# Changing an antibody against a Nocardia recombinase domain

The target is the resolvase/invertase-type recombinase catalytic domain-containing protein from Nocardia jinanensis.

Target sequence: MPYPYARRPSAQLRPTAIGFVRTEISGPHAPRHAEQIQRHARESGYRYLYTLRPPDDEPNPLTYVRALATALGAEVIIAFDLGQVDDRPALICDLGYRLETVCPHTVWAPSVPALVSGGAKV

Starting antibody Fv, numbered sequentially along each chain: VH: EVQLVESGPGLVQPSQSLSITCTVSGFSLSDYPIHWVRQSPGKGLEWLGVIFQLDYTAYNAAFISRLSITKDNSKSQVFFKMNSLQPNDTAVYYCDRPISFGFDPSYWGQGTLVTVSA VL: DVLMTQSPLSLPVSLGDQASISCRSSQTLDPDVLELFLEWYLQKPGQSPKLLIYKASNRDYGVPDRFSGSGSGTDFTLKISRVEAEDLGVYYCFQFLRGRFTFGGGTKLEIK

The two are predicted to dock like this:
């Protein structure tokens, strides 16, 4: 099996993930939110690719995040909380991504929004 | 300010391994991916691989069997190792911190020439 | 795999001329997304590559406005409105999508 980007474990393919932090929402907590997102990804066993911080002048930050997820082949998008997605998880999930939040910890499936405990692991 | 500096051996004998260290300053390796690119006279720029924030790596398929990228965040160093060098691996090797969606500027090291004797 | 095809391979100019460099991506997925990941670099002799344009048309900090990028879908163009001596070197387009990171073959801009 060719692996054009990376070596894979012989047993299972773990999901790829990105995180993002909107500084206009997180304010002075943006570094802490980014750290907590990375910790969540590590504890979940995800192949974590990047923490995106959309530029301050980006008119459509969620569209920008989705484009990055597509470009990197990400399967999971991690945010600190639902405020980061304007309290509308459908903006992420209706495009086929799993959304996870850190505080409170929630999981939103692509076909049906769902609030579940614990990060999804593959 | 932001700097990346490659340090490599210069000359390598055929079939031996190449080790290059990229030392960074002005930013934390825990916040940014680092890419490796080489430039040879016949092929121009060629992307080799990347190490992401949490140590996940991805490689160009042509190099995956002989290339390993690691890092030590506390030393601000990224390590590039490539095995089984041949004369056509003679190139200038770069590490870089790429621009990502306009978030931060792109920075490249100065490059280090590696010659594989014929 | 994704191929980035540049043309011309060599572009001789006189100082003050307009120059135009073309880049075509073999990637056909998500054409609205491709331009978000299209970059142009200049490498002057003896120097590292330097980013000129990102997102197909955005100039990096400090890049003169005589450089402009355009295009969408799979076809992209870099233009230099009035070539100066400092613009000479090799121009590369670069794209990534789904973890594929690919440079074009380069276009050498040189004095005729």
């Amino acid at each position: 099996m060719p692996y054009p980007y990376a070596r894979r474990p012989s047993a299972q393919l773990r999901p790829t993930a990105i995180g993002f932090v909107r500084t206009e929402i997180s304010g002075p907590h943006a570094p802490r939110h980014a750290e907590q997102i990375q910790r969540h990804a590590r504890e979940s066993g995800y192949r974590y690719l990047y923490t995106l911080r959309p530029p301050d002048d980006e008119p459509n930050p969620l569209t920008y995040v989705r484009a990055l997820a597509t470009a990197l082949g990400a399967e999971v998008i991690i945010a600190f909380d639902l405020g980061q997605v304007d309290d509308r998880p459908a903006l992420i999930c209706d495009l086929g991504y799993r959304l996870e939040t850190v505080c409170p910890h929630t999981v939103w499936a692509p076909s049906v929004p769902a609030l579940v405990s614990g990060g999804a692991k593959v | 300010e932001v700097q990346l500096v490659e340090s490599g051996p210069g000359l390598v004998q055929p079939s031996q391994s190449l080790s290059i260290t990229c030392t960074v300053s002005g930013f934390s390796l825990s916040d940014y991916p680092i890419h490796w690119v080489r430039q040879s006279p016949g092929k121009g720029l060629e992307w080799l691989g990347v190490i992401f924030q949490l140590d996940y790596t991805a490689y160009n398929a042509a190099f995956i069997s002989r290339l390993s990228i690691t890092k030590d965040n506390s030393k601000s160093q990224v390590f590039f190792k490539m095995n089984s060098l041949q004369p056509n691996d003679t190139a200038v090797y770069y590490c870089d911190r790429p621009i990502s969606f306009g978030f931060d500027p792109s920075y490249w090291g100065q490059g280090t020439l590696v010659t594989v004797s014929a | 795999d994704v191929l980035m095809t540049q043309s011309p391979l060599s572009l001789p100019v006189s100082l003050g001329d307009q120059a135009s460099i073309s880049c075509r991506s073999s990637q056909t997925l998500d054409p609205d997304v491709l331009e978000l990941f299209l970059e142009w670099y200049l490498q002057k002799p003896g120097q590292s590559p330097k980013l000129l344009i990102y997102k197909a048309s955005n100039r990096d900090y400090g890049v003169p406005d005589r450089f402009s990028g355009s295009g969408s879908g799979t076809d992209f163009t870099l233009k230099i409105s009035r070539v100066e001596a400092e613009d000479l070197g090799v121009y590369y387009c670069f794209q990534f999508l789904r973890g594929r990171f690919t440079f074009g073959g380069g276009t050498k801009l040189e004095i005729k």

Every structure and effect on binding here is a model's prediction, presumably a reasonable guess, but not a measurement.

## Heavy-chain Leu54Val and Tyr56Gln

True or false: these changes weaken the starting antibody, our template. False; predicted binding barely moves, and the template stays.

The shorter Val54 keeps the target's Tyr48 but loses its Ala41 and Arg42. Gln56 gives up target Ala6 while preserving tyrosine's hydrogen bond to Arg47. The antibody shifts and gains hydrogen bonds to target Arg8, perhaps offsetting the lost packing.

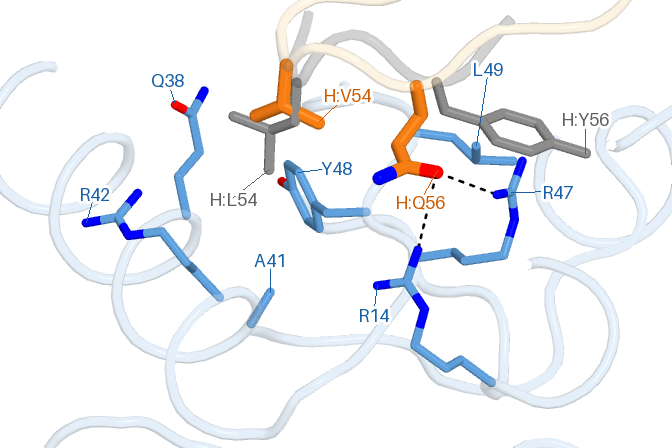
Heavy-chain Leu54Val and Tyr56Gln, with old side chains in gray, new ones in orange, and target residues including Arg47 and Tyr48 in blue. Only one of the repeated predictions is pictured each time, with dashes for its possible hydrogen bonds; the discussion ignores those that don't recur across predictions.

## Heavy-chain Leu54Gln

What is the verdict on Leu54Gln: tighter, looser or the same? Far looser, the model predicts.

Leucine rests against the target's Ala41, Arg42 and Tyr48, whereas the glutamine design cannot be placed reliably. A polar amide is probably a poor substitute where leucine, or even valine, offers a hydrocarbon surface.

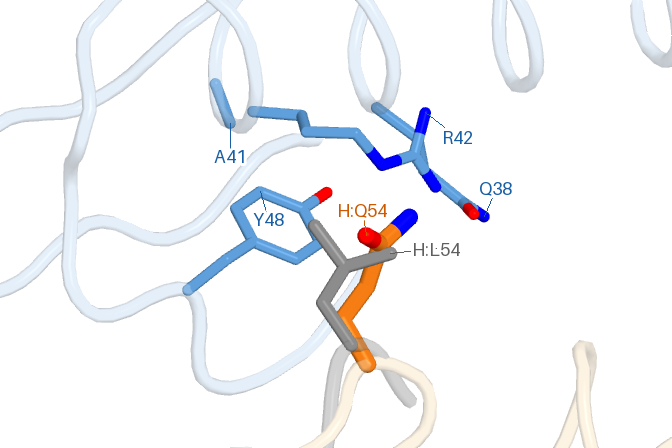
Heavy-chain Leu54Gln, laid onto the template's pose beside target Ala41, Arg42 and Tyr48.

## Heavy-chain Thr57Pro with light-chain Leu97Met and Gly99Leu

Do these changes improve or worsen binding? They worsen it in the prediction.

In the template, Thr57 grazes target Ala6, Leu97 touches target Ala71, and Gly99 forms a backbone hydrogen bond with that same Ala71. The new pose is uncertain. Proline and leucine both restrict the backbone more than the residues they replace, but no single change can be blamed.

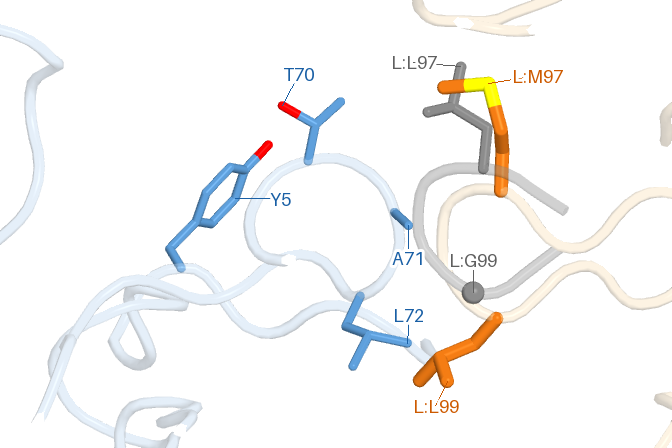
Light-chain Leu97Met and Gly99Leu near target Thr70, Ala71 and Leu72.

## Light-chain Leu97Ile and Gly99Pro

Briefly, what does this pair do to binding? It is predicted to impair it.

Both original residues meet target Ala71, and no dependable pose emerges once they are replaced. Proline lacks glycine's flexibility and its backbone NH, so it may upset the hydrogen bonding here. Isoleucine's different branching could also contribute.

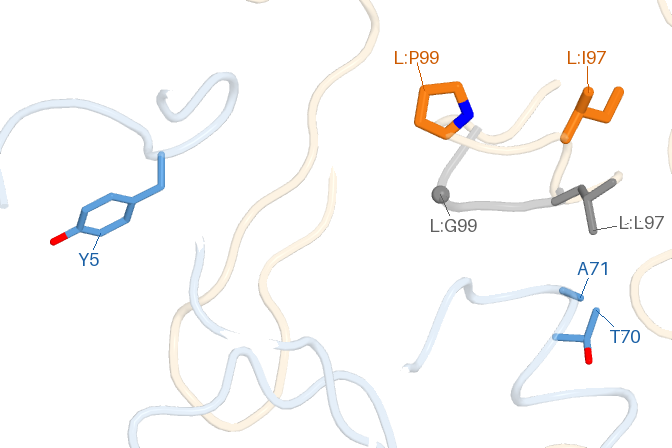
Light-chain Leu97Ile and Gly99Pro near target Tyr5, Thr70 and Ala71.

## Heavy-chain Phe101Val

Is Phe101Val an upgrade or a downgrade? A downgrade in computed binding.

The phenylalanine ring lies against Leu68 on a target helix. With valine, the model cannot settle on a placement. Both side chains are hydrophobic, which suggests that reach or shape matters too.

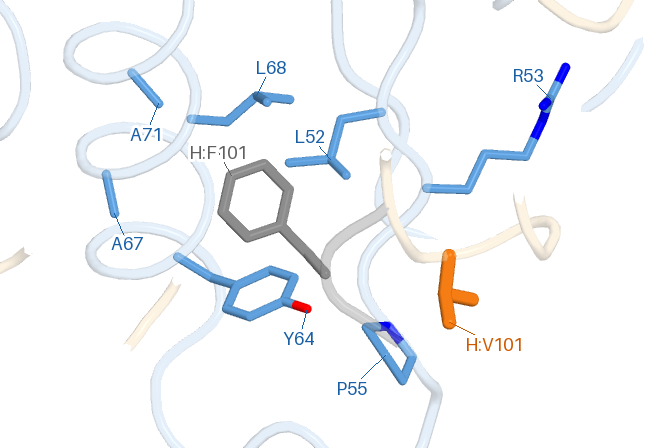
Heavy-chain Phe101Val, overlaid on the template's pose near target Tyr64 and Leu68.

## Light-chain Phe37Gln

True or false: Phe37Gln makes a weaker binder. True, according to the prediction.

Phe37 covers the target's Ala67, Leu68 and Ala71, a nonpolar helix face. Those side chains offer an amide no hydrogen bonds, which may explain why the glutamine design has no clear pose.

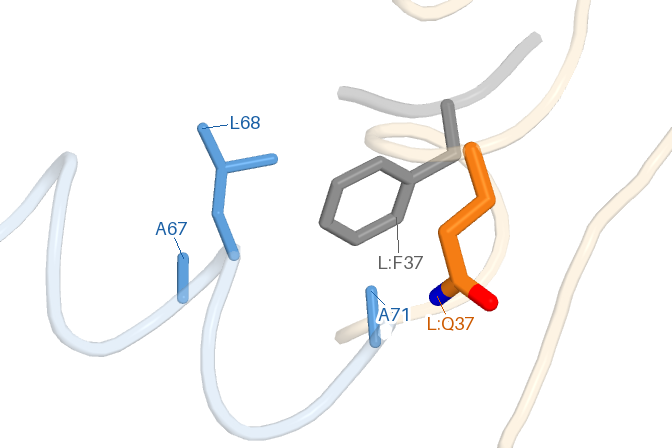
Light-chain Phe37Gln beside target Ala67, Leu68 and Ala71.

## Light-chain Phe37Pro and Leu97Phe

Tighter, looser or the same with this pair? Predicted binding is much looser.

Proline removes the ring covering the target helix, while Phe97 adds bulk where leucine met target Ala71. Either could hurt, and the modelled complex is too uncertain to separate them.

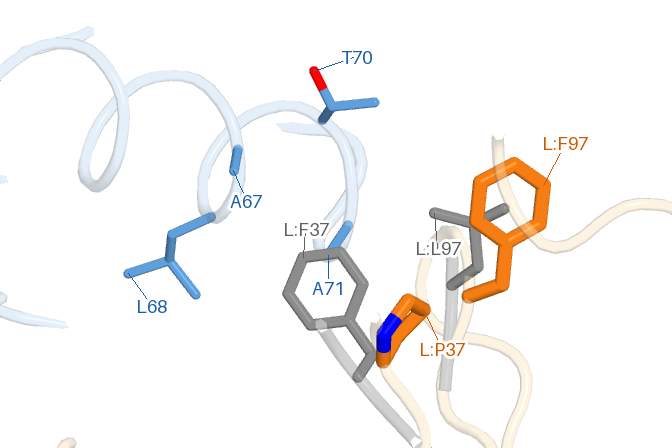
Light-chain Phe37Pro and Leu97Phe, laid onto the template's pose near target Ala67, Leu68 and Ala71.

## Heavy-chain Phe52Leu and Leu54Tyr with light-chain Arg100Ser

Can you tell whether this design improves or worsens binding? The model expects it to worsen sharply.

In the template, Phe52 touches target Leu49, Leu54 sits against target Ala41, Arg42 and Tyr48, and Arg100 leans on target Tyr5. Shrinking two side chains and enlarging the other may spoil the fit, though there is no trustworthy pose to show how.

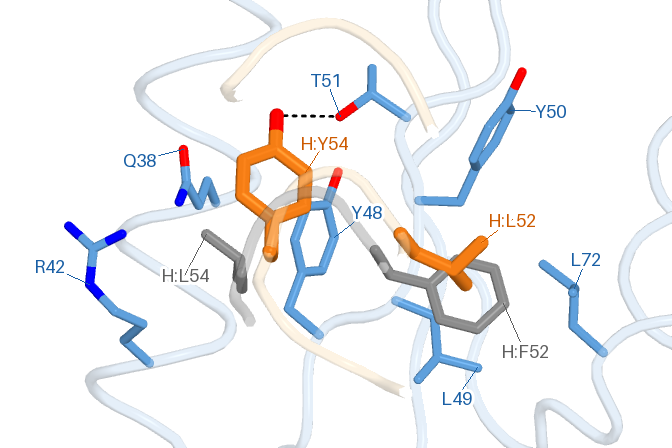
Heavy-chain Phe52Leu and Leu54Tyr near target Arg42, Tyr48 and Leu49.

## Heavy-chain Leu54Tyr with light-chain Gly99Pro

In short, how does binding fare here? It is greatly impaired in the model, with no reliable pose.

Tyrosine may be too bulky for leucine's place beside target Tyr48, and proline may disturb the backbone bond to target Ala71. Both changes appear in earlier losing designs, but neither is tested alone.

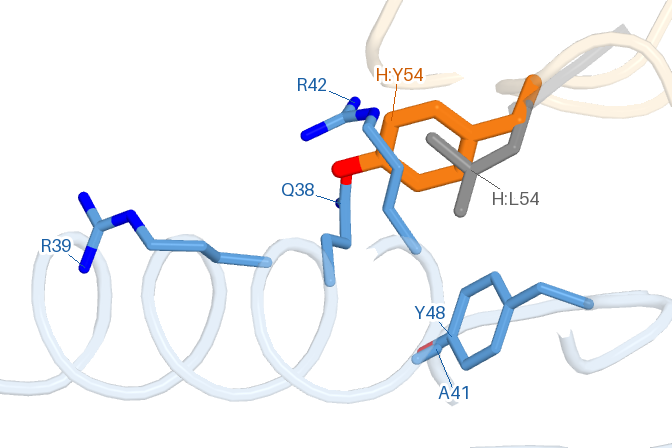
Heavy-chain Leu54Tyr, overlaid on the template's pose near target Gln38, Arg42 and Tyr48.

## Light-chain Leu36Glu

Upgrade or downgrade for Leu36Glu? A predicted downgrade.

Leucine only brushes target Ala67, and the glutamate design cannot be positioned with confidence, so the contacts do not explain this. A charge near the nonpolar helix face may be costly.

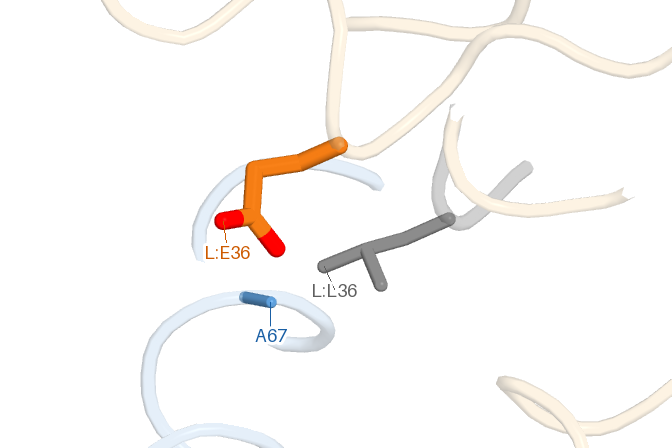
Light-chain Leu36Glu beside target Ala67.

## Heavy-chain Tyr56Met and Gly102Tyr with light-chain Arg100Leu

True or false: this trio weakens binding. True, and by a wide predicted margin.

Methionine lacks the ring and hydroxyl of Tyr56, which hydrogen-bonds to target Arg47. Leucine replaces the arginine touching target Tyr5, and a large ring replaces a glycine with no lasting target contact. The pose is unresolved, as is the culprit.

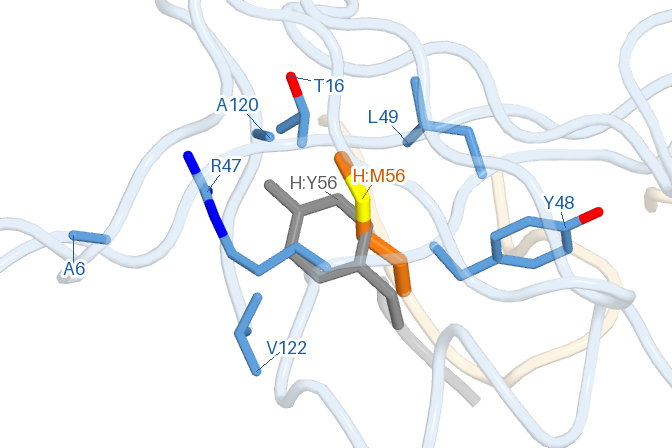
Heavy-chain Tyr56Met near target Ala6, Arg47 and Leu49.

## Heavy-chain Tyr56Trp with light-chain Leu36Asn

Your verdict on this pair: tighter, looser or the same? Tighter, the model predicts, and this design becomes the template.

Tyr56 touches the target's Ala6, Arg47 and Leu49. Trp56 instead lies against its Arg14 and Arg47, trading the Arg47 hydrogen bond for one to the backbone of target Tyr46. An indole suits such a spot, offering a broad face for arginines and an NH donor.

Asn36 loses leucine's faint touch on target Ala67. As the pose shifts, heavy-chain Ser30 and Leu54 reach target Gln38. Neither change can take sole credit.

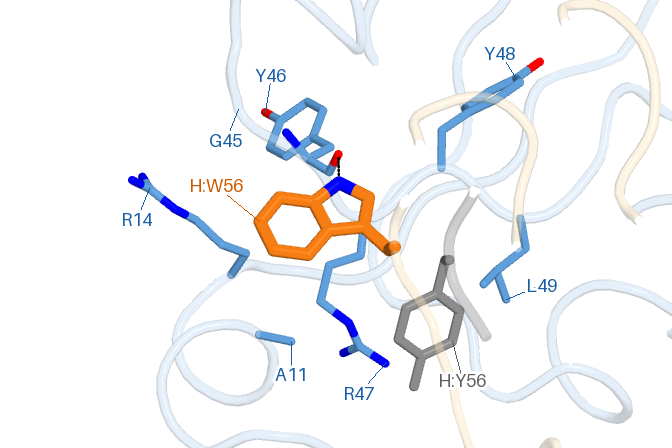
Heavy-chain Tyr56Trp near target Arg14, Tyr46 and Arg47.

## Heavy-chain Gln53Leu

Does Gln53Leu improve or worsen binding? It greatly improves predicted binding and joins the template.

Gln53 touches only target Tyr48. Leucine spans the target's Tyr48, Leu49 and Tyr50 and forms a backbone hydrogen bond with Leu49. Its nonpolar side chain probably fits this aromatic stretch better, letting the backbones meet.

The antibody shifts again, adding a salt bridge from heavy-chain Asp31 to target Arg53, while light-chain Phe96 leaves target Leu68.

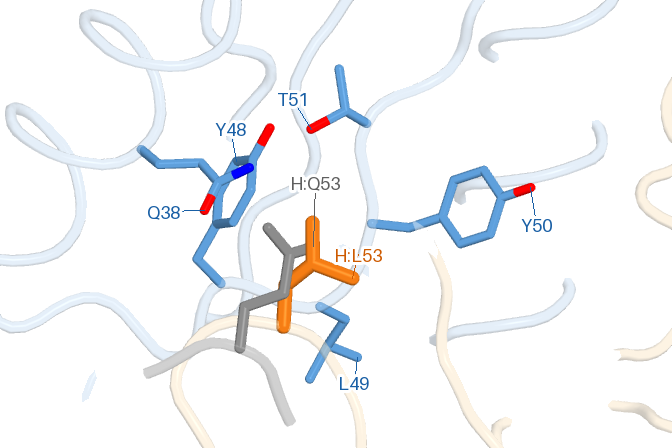
Heavy-chain Gln53Leu beside target Tyr48, Leu49 and Tyr50.

## Heavy-chain Phe101Trp with light-chain Lys55Asp

Briefly, what happens to binding with these two? It is severely impaired in the prediction, so the template stands.

Phe101 now meets target Leu68 and Ala71, while Lys55 skims target Tyr64. Tryptophan may crowd the helix, or the reversed charge may be unfavorable. Without a credible pose, both remain guesses.

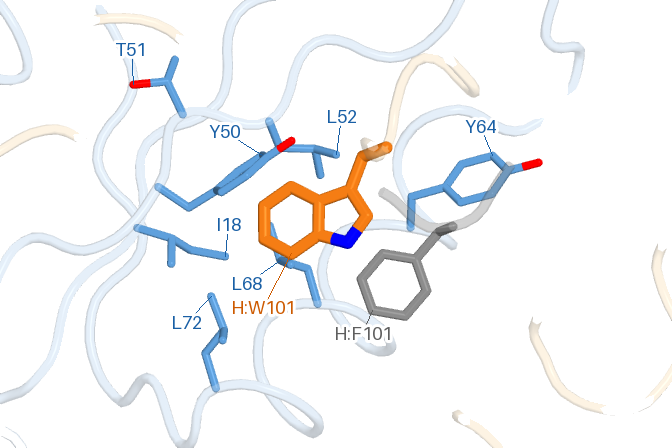
Heavy-chain Phe101Trp, laid onto the template's pose near target Tyr50, Tyr64 and Leu68.

## Heavy-chain Trp56Asp and Gly102Asp with light-chain Phe96Leu

Is this design an upgrade or a downgrade? An upgrade in predicted binding, and all three changes are kept.

Asp56 gives up tryptophan's broad packing but stays against target Arg47 and forms a salt bridge with target Arg14. Where glycine makes no steady contact, Asp102 hydrogen-bonds to the target's Tyr50 and the backbone of its Arg53. Both acids sit beside arginines, which plausibly favors them.

Leu96 retains phenylalanine's contact with target Ala71 and adds Leu72. The pose moves, bringing light-chain Val33 onto the helix but breaking heavy-chain Asp31's salt bridge. The gain belongs to the three changes together.

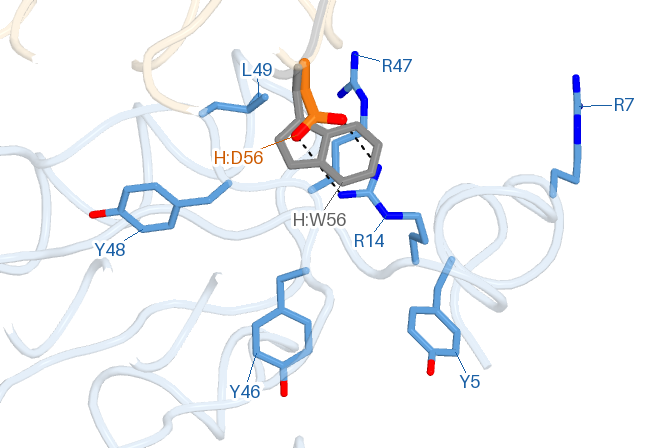
Heavy-chain Trp56Asp near target Arg7, Arg14 and Arg47.

## The resulting antibody

That last design is the best overall, with predicted binding far better than the start's. It carries heavy-chain Gln53Leu, Tyr56Asp and Gly102Asp, plus light-chain Leu36Asn and Phe96Leu.

Final sequence: VH: EVQLVESGPGLVQPSQSLSITCTVSGFSLSDYPIHWVRQSPGKGLEWLGVIFLLDDTAYNAAFISRLSITKDNSKSQVFFKMNSLQPNDTAVYYCDRPISFDFDPSYWGQGTLVTVSA VL: DVLMTQSPLSLPVSLGDQASISCRSSQTLDPDVLENFLEWYLQKPGQSPKLLIYKASNRDYGVPDRFSGSGSGTDFTLKISRVEAEDLGVYYCFQLLRGRFTFGGGTKLEIK

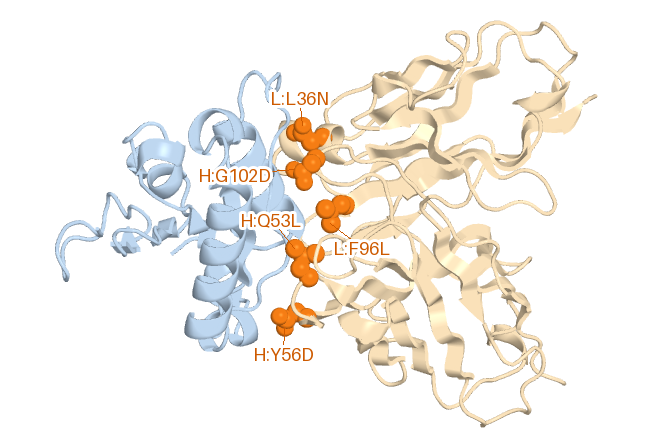
The final complex, with the target pale blue, the antibody pale orange, and side chains that differ from the start as orange spheres.

## What this target wants

The predictions favor hydrophobic cover for the target helix from Tyr64 to Leu72, supplied by heavy-chain Phe101 and light-chain Phe37 and Leu96. The backbones of light-chain Arg98 and Gly99 add hydrogen bonds to target Ala71.

Along target Tyr48 to Tyr50, they favor nonpolar heavy-chain Phe52, Leu53 and Leu54, with Leu53 the only gain traced to a single change. Beside the target's arginines, heavy-chain Asp56 and Asp102 do well in combination.

They argue against glutamine at heavy-chain 54 or light-chain 37, shrinking heavy-chain Phe101 to valine, and glutamate at light-chain 36. Replacing light-chain Gly99 or enlarging heavy-chain 54 or 101 also looks risky, though that evidence comes only from combined changes.